The target was a DUF1499 domain-containing protein from Candidatus Scalindua sp., possibly a single domain of it.

Target sequence: MAINRRLVRSCCGRKNFFFETEKPIRKFQLPILERAGYTAPKNFYVAGIFYVRGHDVIATSSYGTTRISVHCHGADCENKLNEFEKVLEEAINTDKHPDSK

Starting nanobody, numbered sequentially along the chain: QVQLVESGGGLVQPGGSLRLSCAASGSDFSEISIGWYRQAPGKQRELVAHINEDGIANYADSVKGRFTISRDNAKNTVYLQMNSLKPEDTAVYYCNEFPPPGYDDDDFGGGGGGSWGQGTQVTVSS

All structures and changes in binding described here were predicted by computation, not measured.

Modeling suggested that, upon the Phe98Gln swap in CDR3, the binder lost affinity for the target. The phenylalanine had rested against the target's Phe44, Ile49, Tyr51 and Thr60, whereas glutamine reached only Phe44. A polar amide was probably a poor substitute for a ring on this largely hydrophobic patch. The starting design remained the current lead.

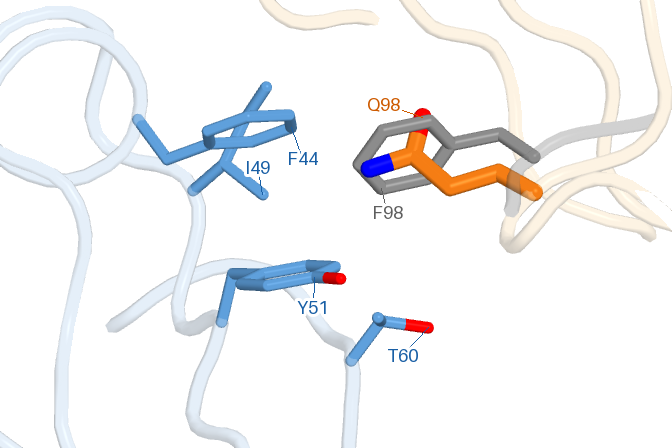
Phe98Gln beside the target's Phe44, Ile49, Tyr51 and Thr60, with the old side chain in gray, the new one in orange and target residues in blue. Dashes in these pictures mark polar contacts in a single prediction; a bond that most other predictions lack is treated as absent in the text.

As for Asn58Ile in CDR2 with Tyr103Phe in CDR3, the binder was predicted to end up binding far worse. Asn58 had hydrogen-bonded to the target's Ser62 and the backbone of Ala47 and Gly48, while touching Ile49. Tyr103 had hydrogen-bonded to the target's Tyr51 and leaned on its Ile58. Both swaps removed hydrogen-bonding groups, but the mutant could not be placed reliably, and neither could be blamed alone.

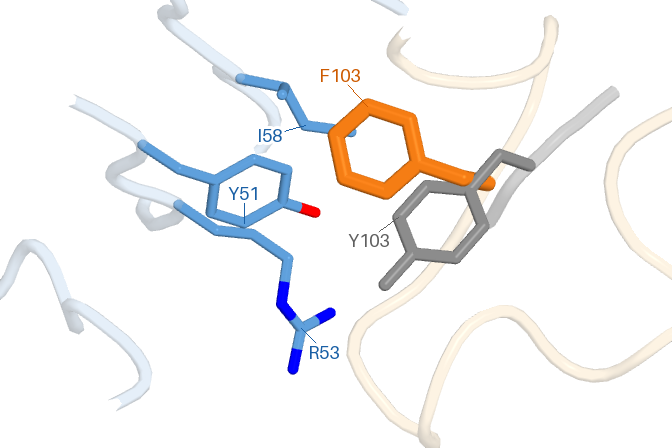
Tyr103Phe, overlaid on the earlier pose, with the target's Tyr51, Arg53 and Ile58.

Tyr103Ser by itself was likely a wash for binding. The contacts with the target's Tyr51 and Ile58 disappeared, but the serine backbone hydrogen-bonded to the target's Arg14, and the binder's Asp104 formed a salt bridge with that arginine. The loop seemed to have traded one set of interactions for another of similar worth. The current lead was unchanged.

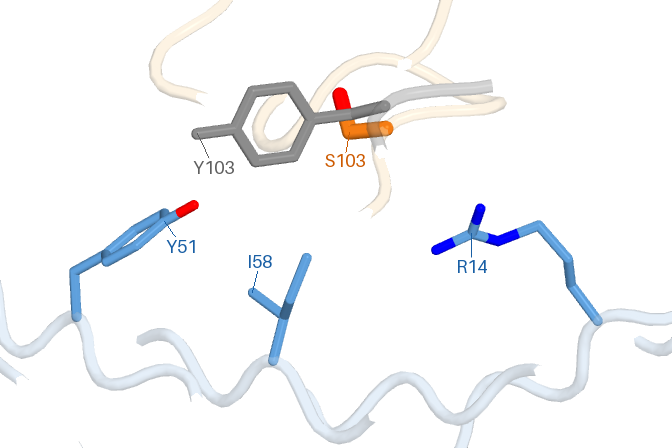
Tyr103Ser with the target's Arg14, Tyr51 and Ile58.

The predicted outcome of the CDR2 swaps Glu53Trp and Asp54Tyr for engagement of the target was essentially no change. Both acids had formed salt bridges with the target's Arg67, and Glu53 had also touched Phe18. Tryptophan lay against the target's Phe18, Ser61, Arg67 and Ser69, and tyrosine against Thr65 and Arg67. Aromatic rings pair well with arginine, so broader packing may have offset the lost charges. These swaps were not kept.

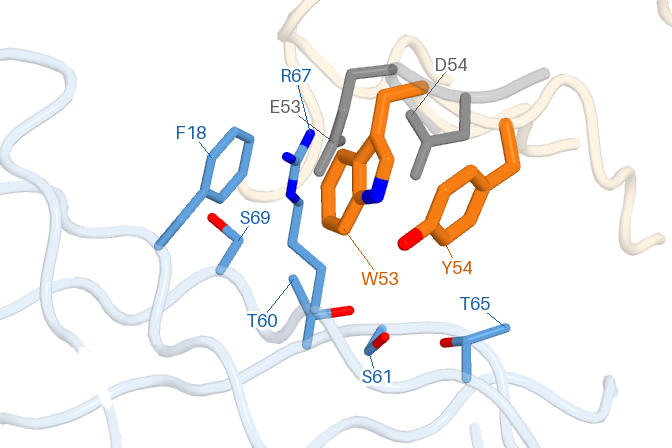
Glu53Trp and Asp54Tyr with the target's Phe18, Thr60, Ser61, Thr65, Arg67 and Ser69.

Upon Asn58Tyr in CDR2 and Asp104Phe in CDR3, modeling suggested that the binder lost much of its affinity. No dependable pose emerged. Asp104 had only grazed the target's His73, whereas Asn58 had made close hydrogen bonds that a bulky ring would struggle to reproduce. Suspicion therefore fell on position 58, although the paired swaps could not settle the matter.

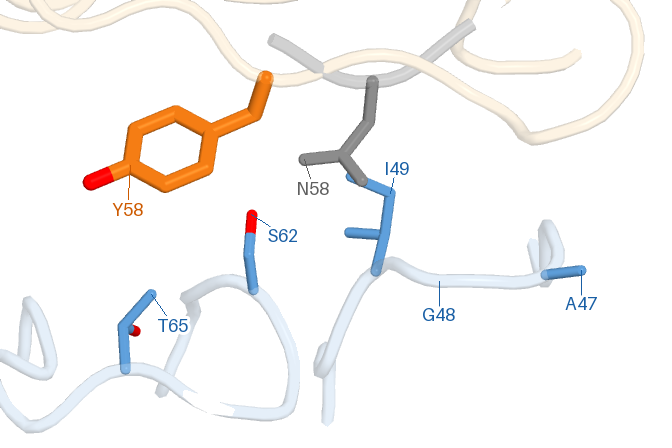
Asn58Tyr with the target's Ala47, Gly48, Ile49, Ser62 and Thr65.

With Pro101Glu and Phe108Leu, both in CDR3, the modeled binder ended up binding about as well as before. Glutamate, like proline, merely brushed the target's Arg14, with no salt bridge. Leucine did not maintain the contact that Phe108 had made with the target's Phe44, which suggested that this contact was dispensable here. Neither swap was carried forward.

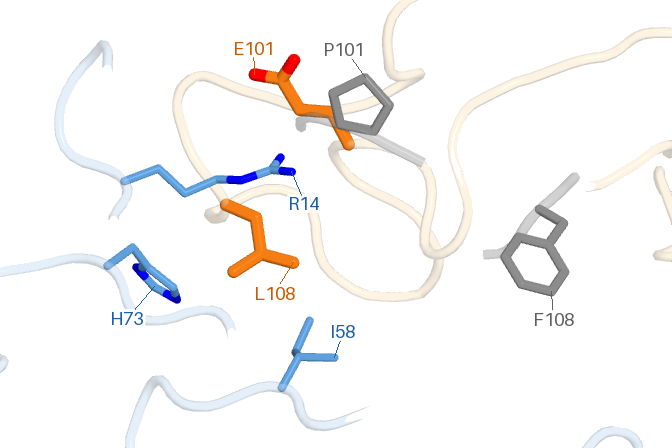
Phe108Leu and Pro101Glu, with the old binder overlaid on the new pose, near the target's Arg14, Ile58 and His73.

Glu31Gly in CDR1 combined with Pro99Val in CDR3 was likely a severe setback for binding. Glu31 had formed a salt bridge with the target's Arg6 and touched Phe18, while Pro99 had sat against its Thr60 and His71. Glycine removed a side chain and valine removed proline's backbone constraint, so either swap might have loosened its loop. The mutant had no trustworthy pose to distinguish these possibilities.

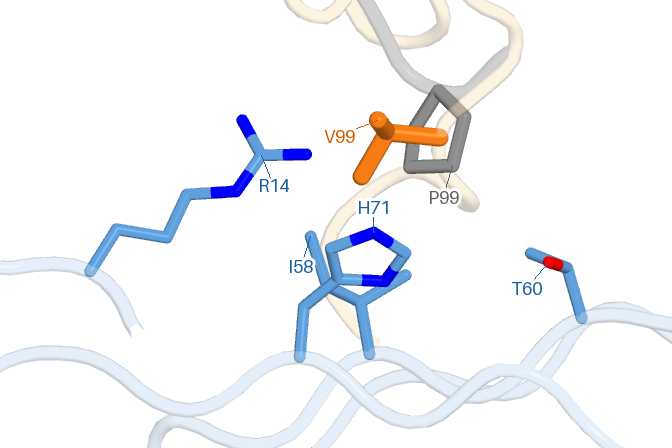
Pro99Val, overlaid on the earlier pose, with the target's Arg14, Ile58, Thr60 and His71.

For Glu31Tyr in CDR1 with Gly102Phe in CDR3, the computed outcome for target engagement was an improvement. Tyrosine gave up the salt bridge with the target's Arg6 but spread across Val8, Arg9 and Phe18, a strand surface whose nonpolar parts could suit a flat ring. Position 102 only skimmed the target's Arg14 before and after. The contacts pointed toward Tyr31, but neither swap was tested alone. This mutant became the current lead, carrying both forward.

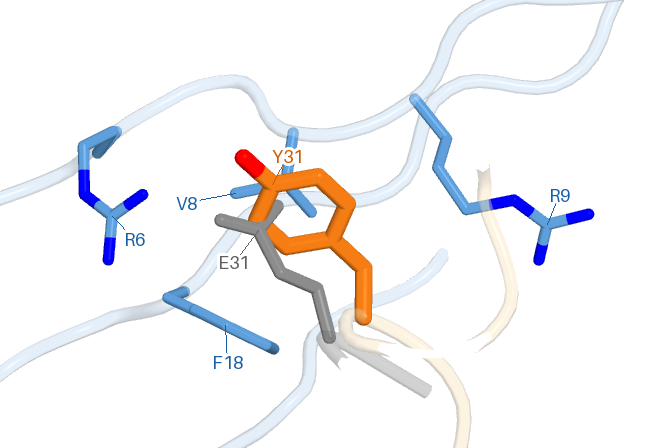
Glu31Tyr with the target's Arg6, Val8, Arg9 and Phe18.

Modeling suggested that, upon Asn58Phe, the binder suffered a large loss of affinity relative to this new lead. Once again no credible pose was found, and this time position 58 had changed alone. Isoleucine, tyrosine and phenylalanine had now all accompanied steep predicted losses. The likeliest reading was that the site needed a compact amide to bond with the target's Ser62 and the backbone of Ala47 and Gly48.

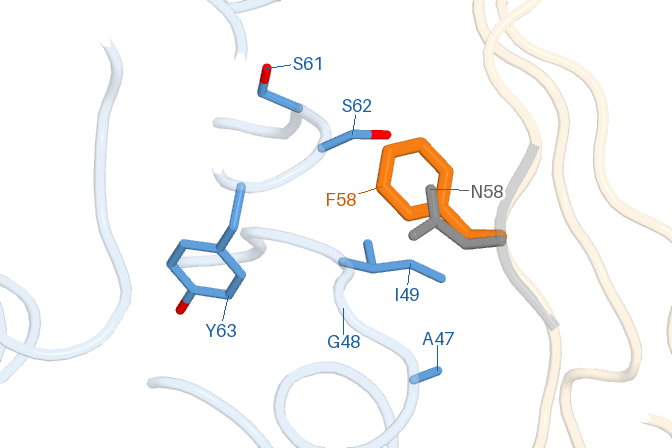
Asn58Phe, overlaid on the earlier pose, with the target's Ala47, Gly48, Ile49, Ser61, Ser62 and Tyr63.

As for Asp105Met in CDR3, the binder was expected to bind about as well as before. Neither side chain made lasting contact with the target, so exchanging a charge for a hydrophobic group apparently had little to act on. The current lead kept its aspartate.

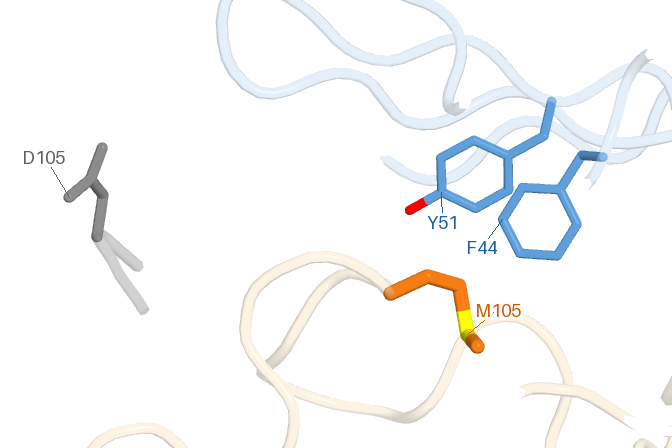
Asp105Met, with the old binder overlaid on the new pose, and the target's Phe44 and Tyr51.

Ile32Asn in CDR1 was likely a major setback for affinity. Isoleucine had nestled against the target's Arg9, which asparagine scarcely reached, and the binder's neighboring Tyr31 also lost its hold on that arginine. The hydrophobic side chain may have both met the target and supported the shape of CDR1, so the swap was dropped.

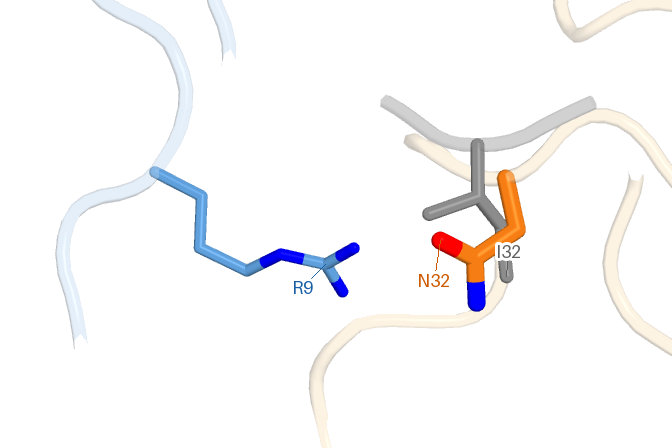
Ile32Asn with the target's Arg9.

The modeled outcome of Phe98Ser for engagement of the target was a loss. Serine made only glancing contact with the target's Phe44, Tyr51 and Thr60, and none with Ile49. The binder's Tyr37 picked up the target's Phe44, and its Phe108 reached Tyr51 and Arg53, evidently without making up the difference. As with glutamine, a polar residue seemed unable to cover this patch.

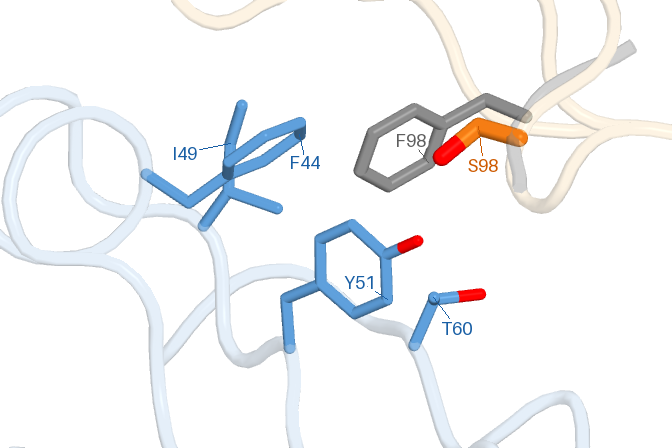
Phe98Ser with the target's Phe44, Ile49, Tyr51 and Thr60.

Upon Ile32Glu, the calculations suggested that the binder lost affinity, though less steeply than with asparagine. Glutamate did form a salt bridge with the target's Arg9. However, the binder's Asp28 no longer lay against that arginine, and its Asn58 lost the hydrogen bonds to the target backbone. Taken together, the swaps at position 32 implied that nonpolar packing mattered more there than a complementary charge.

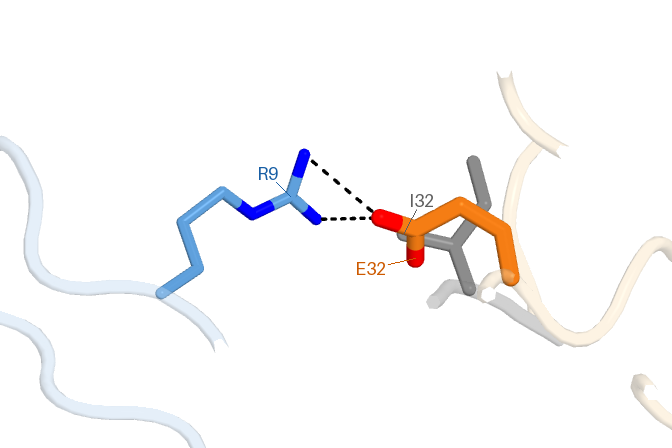
Ile32Glu with the target's Arg9.

As for His50Tyr in CDR2, the binder was predicted to end up binding better. Both rings lay against the target's Ile49, and the binder's Phe108 regained contact with the target's Phe44. The larger, less polar ring may have covered the isoleucine more effectively, although the contacts alone did not clearly explain the gain. This mutant became the current lead, adding Tyr50 to Tyr31 and Phe102.

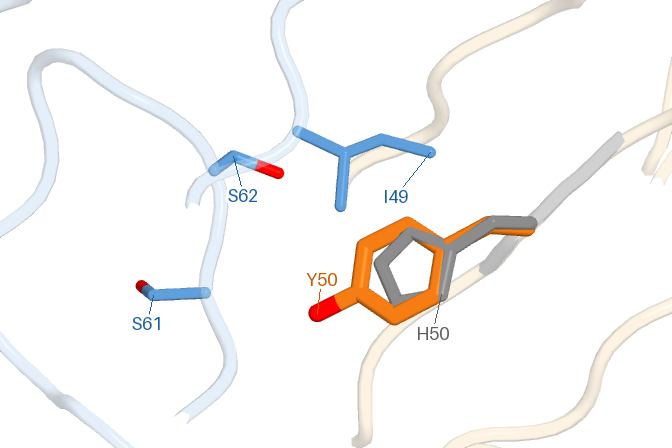
His50Tyr with the target's Ile49, Ser61 and Ser62.

The reversal Tyr50His, together with Asp107Gln in CDR3, was likely a setback for binding. Histidine still met the target's Ile49, while glutamine lost the aspartate's faint contact with the target's Arg53. Because tyrosine had already outperformed histidine in a single swap, the reversal probably contributed, and the effect of Gln107 remained unknown. The current lead kept Tyr50 and Asp107.

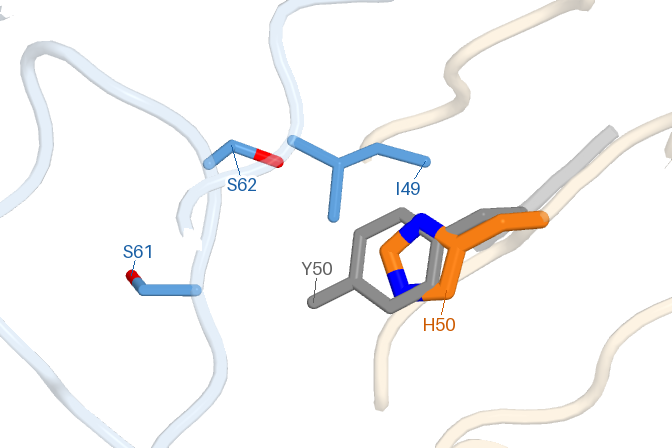
Tyr50His with the target's Ile49, Ser61 and Ser62.

The predicted outcome of Pro99Phe in CDR3 for target engagement was a heavy loss. Proline had fitted against the target's Ile58, Thr60 and His71, but phenylalanine lay against Cys12 and Arg14 in a shifted pose. CDR3 made new backbone hydrogen bonds, yet the binder's Leu47 left the target's Phe44 and its Glu53 lost the salt bridge with Arg67. As the valine mutant had hinted, the site probably favored proline's compact, rigid ring.

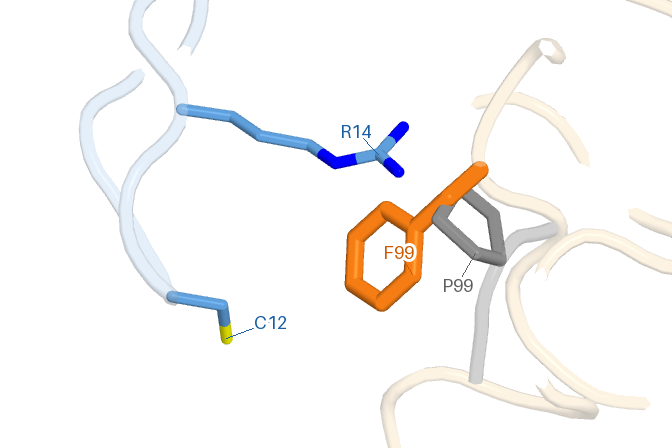
Pro99Phe, with the old binder overlaid on the new pose, and the target's Cys12 and Arg14.

The best design overall carried Glu31Tyr, His50Tyr and Gly102Phe. It was predicted to bind far better than the starting nanobody, with moderate confidence in its modeled interface.

Final sequence: QVQLVESGGGLVQPGGSLRLSCAASGSDFSYISIGWYRQAPGKQRELVAYINEDGIANYADSVKGRFTISRDNAKNTVYLQMNSLKPEDTAVYYCNEFPPPFYDDDDFGGGGGGSWGQGTQVTVSS

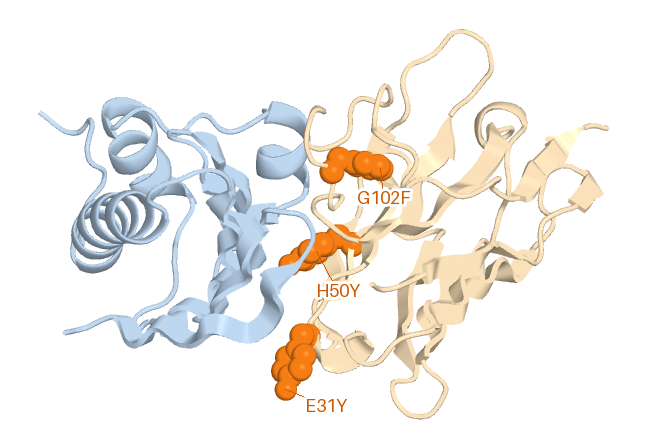
The final complex, with the target in pale blue, the binder in pale orange and the side chains that differ from the start as orange spheres.

Against this target, the predictions favored hydrophobic cover for the patch formed by Phe44, Ile49, Tyr51 and Thr60, supplied by the binder's Phe98 and Tyr50 and flanked by Leu47 and Phe108. They also favored the binder's small polar Asn58 beside the target's Ala47, Gly48 and Ser62, and its compact Pro99 against the target's Ile58, Thr60 and His71. Around the target's Arg9, the preferred arrangement was a nonpolar Ile32 and probably an aromatic Tyr31, with salt bridges from the binder's Asp28 and Glu97. The target's Arg67 accepted either an acidic or an aromatic pair at binder positions 53 and 54.

The models argued against polar replacements at binder positions 32 and 98, hydrophobic or aromatic replacements at 58, and added bulk at 99. The swaps tried at 101, 105 and 108, like serine at 103, were tolerated but offered no predicted gain. A new salt bridge or hydrogen bond was not enough when it came at the expense of the established contacts.